Swapping side chains on a nanobody against an H2TH domain protein

The target is a DNA glycosylase/AP lyase H2TH DNA-binding domain-containing protein from Bacillota, possibly just one domain of it.

Target sequence: MLDKARSKIDPLSDKFDFEYFKSLYSEEEKKISIKEFLATKQRIPGLGNGVLQDILFIAKIHPRRKMGTLSKEEFFALYTCVKNTLKEMTDKGGRDTEKDLFGNNGGYCTKLSAKTINDPCKVCEGNIIKEAYMGGNIYYCPNCQKK

Starting nanobody, numbered sequentially along the chain: DVQLVESGGGLVQAGGSLRLSCAASGFTFRNDIMYWGRQAPGKGREWVSGIRAYTGKTAYASSVKGRFTISRDNAKNTLYLQMNNLKPEDTALYYCVKSLIDTFLSPEELLLASYWGQGTQVTVSS

Backbone model:
């Protein structure tokens, strides 16, 4: 008997492929936001609020965007950004907002965080928005991230 | 809707030049990484060149580096490919490609995480 809660695949594993990512999405998820999809029900273990900000910025998707509005190309892009961003963060010793065992900040330079909120968007030079959503802060560029 | 309309293809002798254009609409062109891709007869699609939105930084496939120049005109929502010293191996259908991700894509990712136009034919005779 499968224990679905304990058998969720780690996004850094080779077993977390596109077919697995697709299996996390069904008709029930069409009306939930991208943030809700990524950050709830332990669908993607270890994907926390600070990590998802950069994933969504790179994928050009607004955190409030409904899952059902993604084209198949956008859905694949989301998968790609989840894999590649988590791998880069791990390879670089964590986000620059975190400290390692020696007190050094991680080497991954966050694009959207409390550290960057006052900087212009690196793509369009517009203002980054910070707002409360789903028990935490979201940071996004309204010009670049399609709702 | 995203629309990418390529033009400027044609028949040219080896050693010649062509300039391709892509008229883009349905999105904020200046915010997106853009590419040229191509598909030679009997082969898969491959990337040719890319240009970043903000920095204008460019990248080229090794087979075209030094001969092709990608550029963009954000005021006209137009992407260009200047192709010089053309070779028969450059014969292909050339596509304008809009990235869905704010980073340069691997060749495999480009096939799936992007929108492709209909293409313009370039034929290089020996």
């Amino acid at each position: 008997m499968l224990d679905k809660a304990r058998s969720k695949i780690d996004p850094l594993s080779d077993k977390f492929d596109f077919e697995y990512f697709k299996s996390l999405y069904s008709e029930e998820e069409k009306k939930i936001s991208i943030k809700e999809f990524l950050a709830t029900k332990q669908r993607i273990p270890g994907l926390g609020n600070g990590v998802l900000q950069d994933i969504l910025f790179i994928a050009k998707i607004h955190p409030r965007r409904k899952m059902g509005t993604l084209s198949k190309e956008e859905f694949f892009a989301l998968y790609t950004c989840v894999k590649n961003t988590l791998k880069e963060m791990t390879d670089k010793g964590g986000r620059d907002t975190e400290k390692d065992l020696f007190g050094n900040n991680g080497g991954y330079c966050t694009k959207l965080s409390a550290k960057t909120i006052n900087d212009p968007c690196k793509v369009c030079e517009g203002n980054i928005i910070k707002e409360a959503y789903m028990g935490g802060n979201i940071y996004y560029c309204p010009n670049c991230q399609k709702k | 809707d995203v629309q990418l309309v390529e033009s400027g293809g044609g028949l040219v002798q080896a050693g010649g030049s062509l300039r391709l254009s892509c008229a883009a609409s349905g999105f904020t062109f200046r915010n997106d990484i853009m590419y040229w891709g191509r598909q030679a007869p009997g082969k898969g699609r491959e990337w040719v060149s890319g240009i970043r939105a903000y920095t204008g930084k460019t990248a080229y496939a090794s087979s075209v580096k030094g001969r092709f120049t990608i550029s963009r005109d954000n005021a006209k929502n137009t992407l260009y490919l200047q192709m010089n010293n053309l070779k028969p191996e450059d014969t292909a259908l050339y596509y304008c490609v809009k990235s869905l991700i704010d980073t340069f894509l691997s060749p495999e990712e480009l096939l799936l995480a992007s929108y492709w136009g209909q293409g313009t034919q370039v034929t290089v005779s020996s």

Every structure and outcome here is a computer prediction, and none has been measured.

How do N31→K and S114→Y rate as a joint change to the starting design, our first reference?

Result: Harmful to predicted binding, most likely. In the reference, the binder's N31 in CDR1 rests against V123 in a target loop, while S114 in CDR3 only grazes the target's E73. With a long, positive lysine and a bulky tyrosine in their places, the model cannot settle on a pose. Either swap could be responsible, and neither is kept.

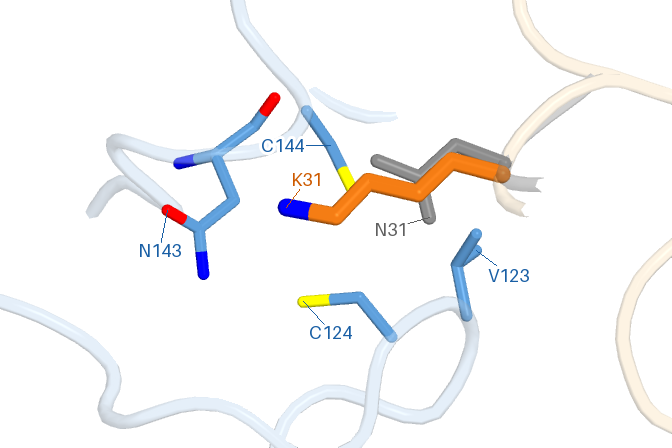
N31→K overlaid on the reference pose near target V123, C124, N143 and C144, with the old side chain gray, the new one orange and target residues blue. These views use one predicted model apiece and draw its polar contacts as dashes; only those that persist from model to model count as bonds in the text.

Following I101→F and D102→E, how does the binder compare with the reference?

Result: It is predicted to bind worse. The binder's I101 in CDR3 sits against A77, T80 and C81 on a target helix, and its neighbor D102 makes a backbone-to-backbone hydrogen bond with the target's I58. The variant has no reliable placement. A phenyl ring may be too large for that spot, or the longer acid may disturb the backbone pairing, but this variant cannot separate the two.

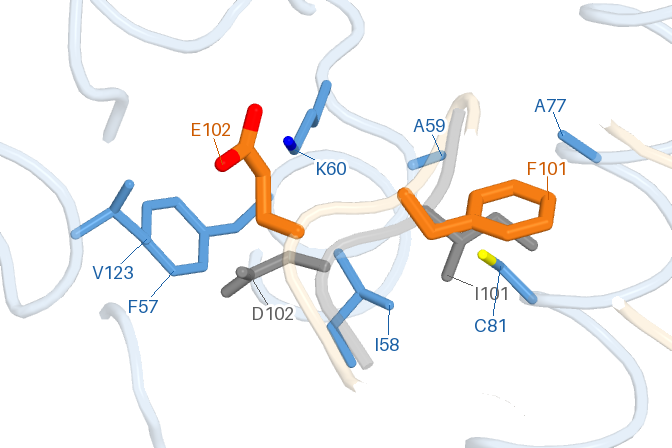
I101→F and D102→E overlaid on the reference pose, with target residues including I58, A77 and C81.

Relative to the reference, would I33→Y with L112→R be expected to raise or lower binding?

Result: Lower it, most likely. The binder's I33 in CDR1 has no lasting contact with the target, whereas L112 in CDR3 leans on the target's F76. The pose becomes uncertain after the swaps. It is tempting to blame the residue that touches the target, but a change away from the interface can also reshape a binding loop, so the cause stays open.

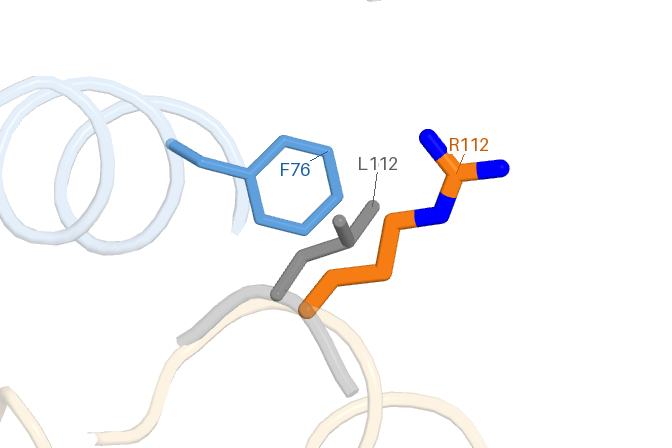
L112→R overlaid on the reference pose beside target F76.

Would the Y54→D variant be preferred over the reference for engaging the target?

Result: No, the reference is predicted to bind better. Y54, in the binder's CDR2, lies against the target's V123, and with aspartate there no dependable pose emerges. A broad aromatic ring can cover a valine, while a short, charged side chain offers it little. The loss of that cover is a plausible explanation.

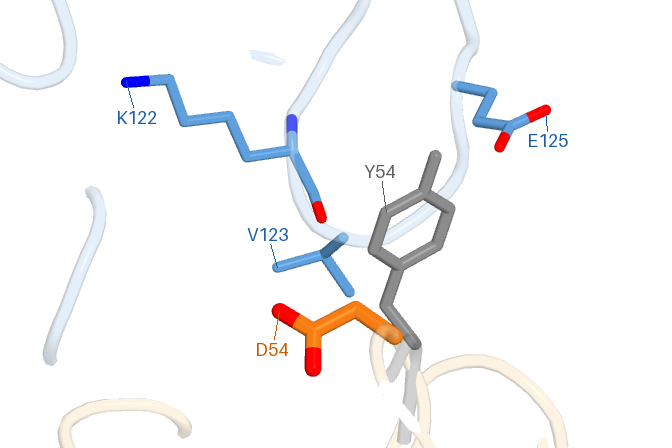
Y54→D overlaid on the reference pose near target K122, V123 and E125.

Briefly: Y115→H and binding?

Result: The model says it impairs it. The binder's Y115, at the end of CDR3, hydrogen-bonds to the target's S71 and lies along E73. The histidine variant is not placed with any certainty. Histidine is smaller and more polar than tyrosine, so it may make a poorer partner for the carbon stem of E73. This does not establish that the hydrogen bond itself is needed.

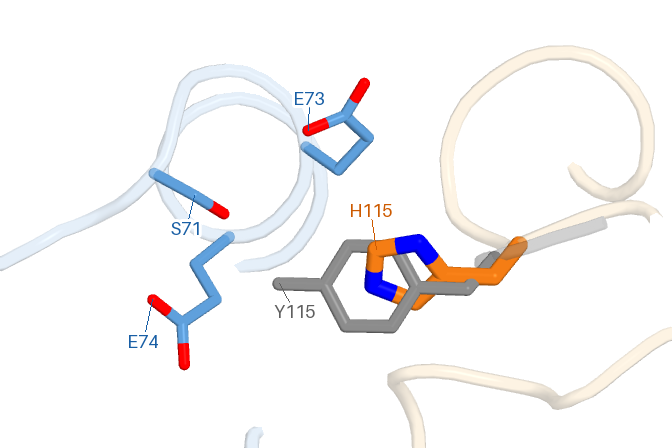
Y115→H with target S71, E73 and E74.

How does D32→W rate as a change to the binder?

Result: Probably harmful to predicted binding. D32 in the binder's CDR1 forms a salt bridge with the target's K60, and the tryptophan variant yields no trustworthy pose. The swap removes the negative charge that pairs with the lysine and adds a very large ring system. Both the lost pairing and the added bulk could contribute.

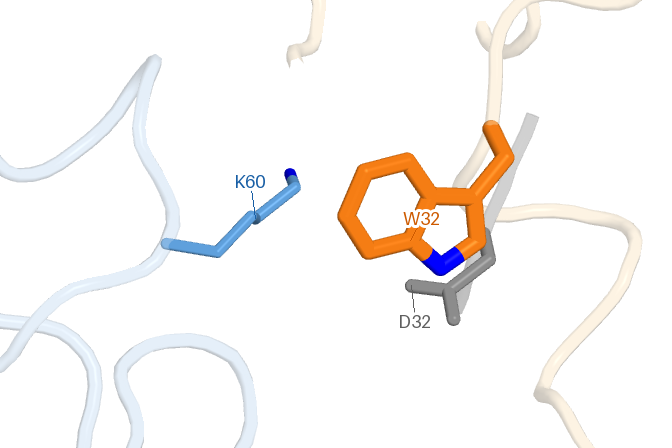
D32→W beside target K60.

After Y54→M, how does the binder compare with the reference?

Result: Its predicted binding is weaker. Methionine could in principle stand in for the binder's tyrosine against target V123, since it is hydrophobic, yet the model finds no clear way to seat this variant. Together with the aspartate result, this suggests that the position needs something more particular, perhaps tyrosine's flat, rigid ring or its hydroxyl.

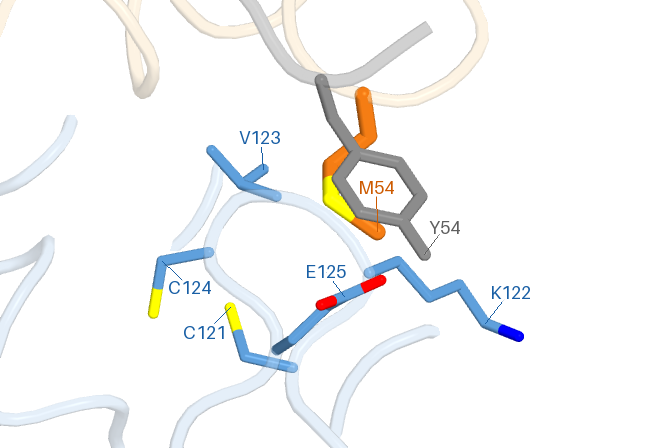
Y54→M alongside the target stretch from C121 to E125.

Should L100→Y with L112→H raise or lower binding relative to the reference?

Result: The pair is expected to lower it. Both leucines belong to the binder's CDR3 and meet the same target helix, L100 at E73 and E74, and L112 at F76. With rings in both places, the binding arrangement is left unresolved. Rigid rings may fit these spots less easily than leucine does, though neither swap can be singled out.

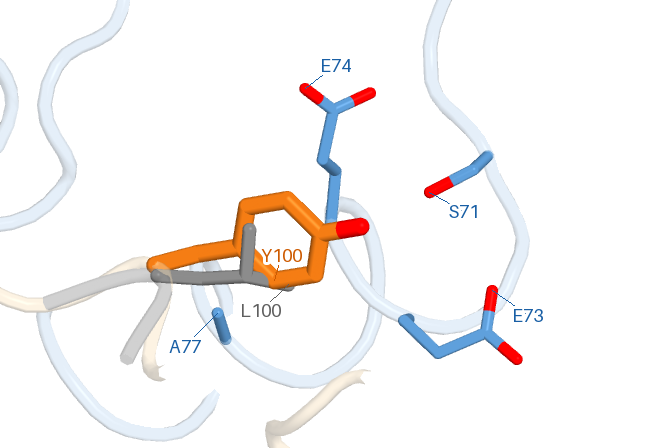
L100→Y with target S71, E73, E74 and A77.

Would the N31→E variant be preferred over the reference?

Result: No, the prediction favors the reference. The binder's N31 touches target V123, and replacing it with glutamate leaves no convincing pose. Since this swap comes alone, it shows that position 31 matters. Both glutamate and the earlier lysine appear in weaker variants, which hints that a long, charged side chain is a poor match beside this valine.

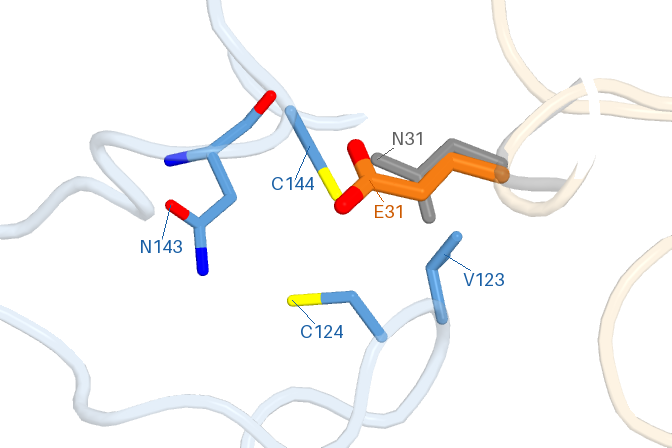
N31→E overlaid on the reference pose near target V123, C124, N143 and C144.

In short: L112→V and binding?

Result: Predicted to impair it. Valine keeps the hydrophobic character of the binder's L112, but it is shorter and branches closer to the backbone. The model no longer places the binder securely. A reasonable inference is that this position needs enough length to reach the target's F76.

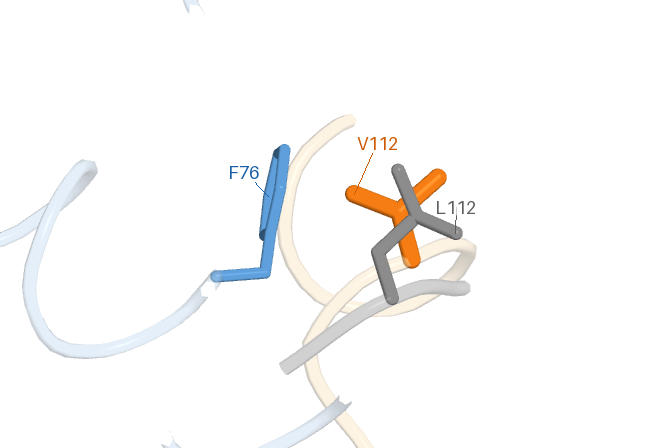
L112→V overlaid on the reference pose beside target F76.

How should we rate L100→D?

Result: Most likely harmful to modelled binding. The binder's L100 lies against the target's E73 and E74, where it can cover the nonpolar parts of their side chains. Aspartate brings a negative charge next to those acids while offering less carbon surface, and no firm pose results. Repulsion is a likely contributor. The starting design remains the reference.

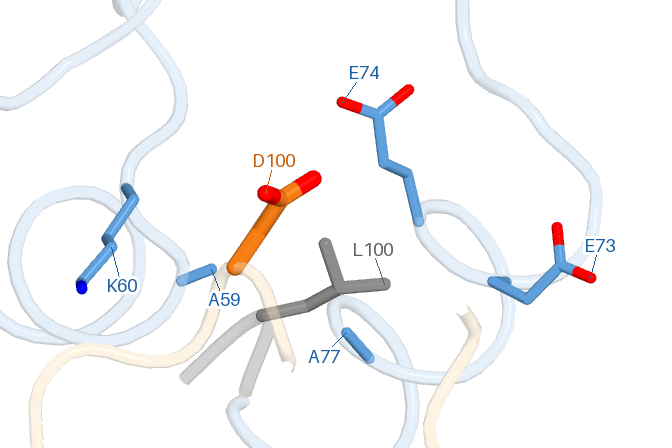
L100→D overlaid on the reference pose, with target residues including E73, E74 and A77.

Following P107→N, how does the binder compare with the reference?

Result: It is predicted to bind far better. Position 107 lies in the binder's CDR3 and makes no persistent contact with the target as either proline or asparagine, so contacts do not explain the gain. Proline restricts the backbone, and releasing it may let the loop present its other residues more favorably. This variant becomes the reference, and the next swaps are made on top of N107.

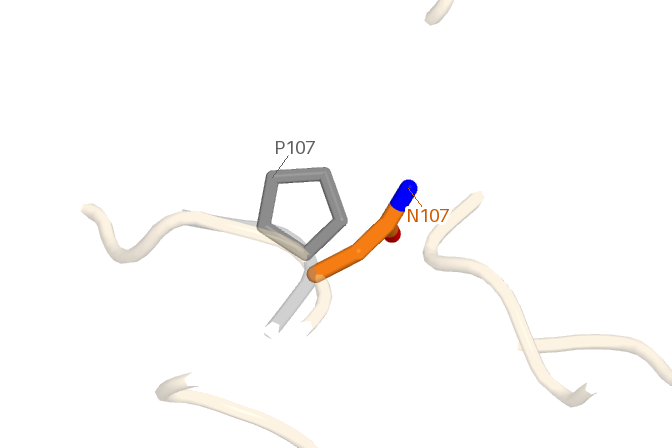
P107→N, with no target residue close enough to be drawn.

Relative to this reference, would Y115→L be expected to raise or lower binding?

Result: Neither; predicted binding stays about the same. Leucine at binder position 115 gives up the hydrogen bond to target S71 but still rests on E73. That suggests the packing matters more than the hydrogen bond. Histidine fared worse here, perhaps because it is more polar, although it was tried before N107 was present. The reference keeps Y115.

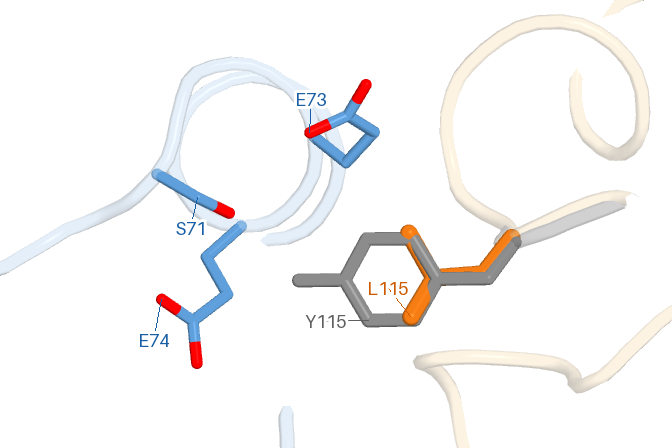
Y115→L with target S71, E73 and E74.

Would a variant with L112→R alone be preferred over the reference?

Result: Yes, it is predicted to bind better. Where the binder's leucine touched only the target's F76, arginine reaches both F76 and F18. Its long chain and flat, positive tip are well suited to lying against aromatic rings, and the benefit of extra reach would also fit the poor showing of valine.

The same swap was part of a weaker variant earlier, when it came with I33→Y and the binder still had P107. Either difference could account for the reversal. R112 joins N107 in the new reference.

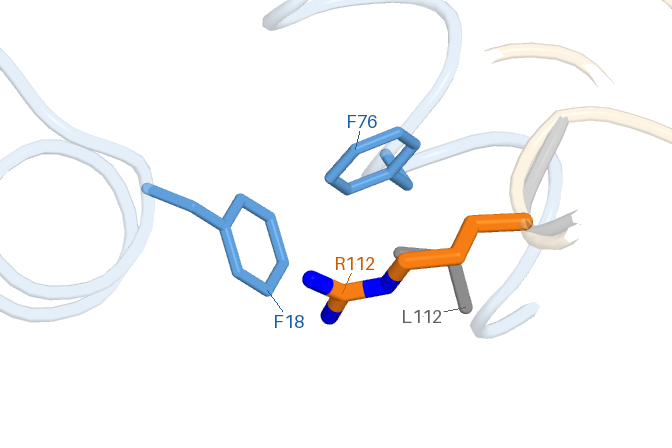
L112→R with target F18 and F76.

Briefly: N31→L with I101→V, and binding?

Result: The pair improves it, by the model's estimate. In the current reference, the binder's N31 touches target V123 and makes a backbone hydrogen bond to K60. Leucine keeps that bond and trades V123 for the target's C124, N143 and C144. An uncharged, hydrophobic side chain plausibly suits this cysteine-rich patch better than lysine or glutamate would.

Meanwhile, the binder's smaller V101 stays on target A77 and C81, lets go of T80 and picks up I58. The binder's T103 now meets I58 as well, as though CDR3 has settled a little differently. Neither swap can take the credit alone, and both are carried into the new reference.

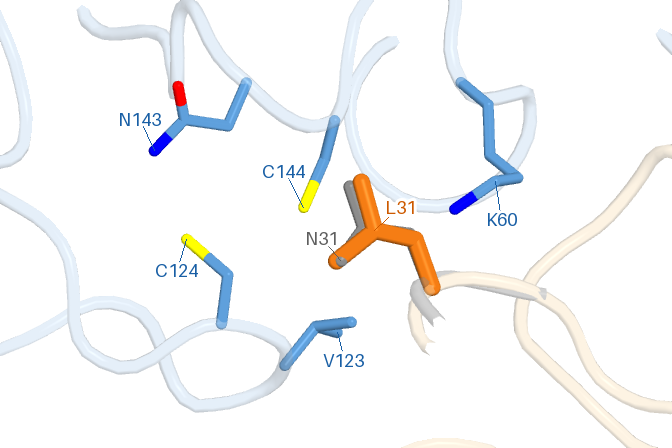
N31→L with target K60, V123, C124, N143 and C144.

How do L105→E and A113→D rate as a joint change?

Result: Very harmful to predicted binding. In the binder's CDR3, L105 just brushes the target's T80, and A113 sits against A77. With acids at both positions, the model loses any well-defined pose. An alanine-to-alanine contact probably leaves little room for a charged group, and the target's E73 is nearby, but losing L105 could also matter. Both swaps are dropped.

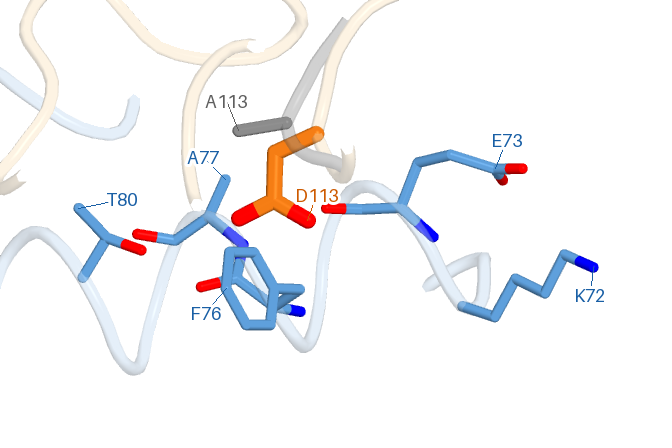
A113→D overlaid on the reference pose near target K72, E73, F76, A77 and T80.

With L111→E, how does the binder compare with the reference?

Result: It is predicted to bind comparably. Neither leucine nor glutamate at this CDR3 position stays in touch with the target, which is probably why the charge is tolerated. The reference keeps L111.

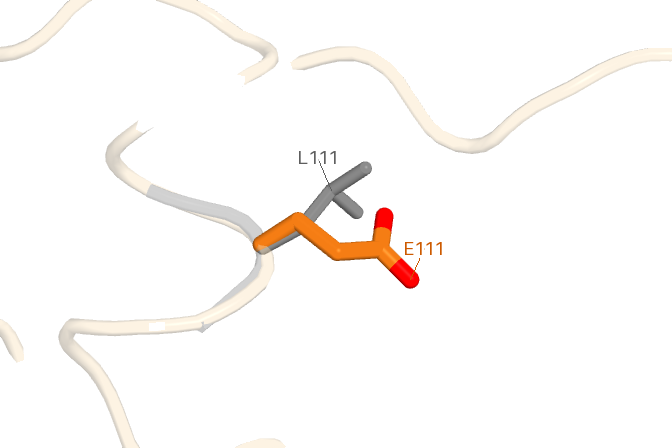
L111→E, with no target residue near enough to appear.

The best design overall carries N31→L, I101→V, P107→N and L112→R. It is predicted to bind far better than the starting nanobody, and the model is confident about its interface.

Final sequence: DVQLVESGGGLVQAGGSLRLSCAASGFTFRLDIMYWGRQAPGKGREWVSGIRAYTGKTAYASSVKGRFTISRDNAKNTLYLQMNNLKPEDTALYYCVKSLVDTFLSNEELLRASYWGQGTQVTVSS

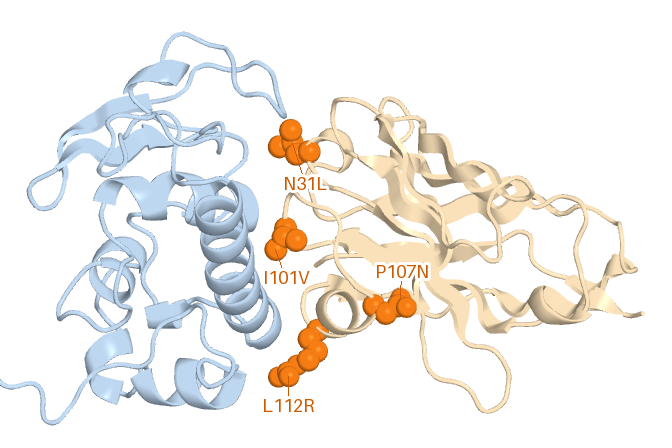
The final complex, with the target pale blue, the binder pale orange and the side chains that differ from the start as orange spheres.

So what does this target want from a binder? On its helical surface, the predictions favor a CDR3 with compact, nonpolar side chains: L100 against target E73 and E74, V101 against I58, A77 and C81, and A113 against A77. Position 112 favors a long side chain, with arginine reaching the target's F18 and F76. At 115, either tyrosine or leucine can cover target E73. The binder's D102 backbone and T103 engage target I58, and its E109 lies on T80 and hydrogen-bonds to N84, though none of these was tested on its own. Away from the contacts, asparagine is strongly favored over proline at 107.

On the target's loops, the predictions favor an acid at binder position 32 to pair with K60, and leucine at 31 against C124, N143 and C144, with the caveat that L31 and V101 were only tried together. They also favor tyrosine at 54, which in the final design lies across target K122, V123 and E125 and hydrogen-bonds to E125.

The predictions argue against acids at binder positions 31, 54 and 100, and against tryptophan at 32, methionine at 54, valine at 112 and histidine at 115. Those swaps were all made on the starting design, and some might cost less alongside N107. Acids at 105 and 113 together are strongly disfavored, while one at 111, clear of the target, makes little predicted difference.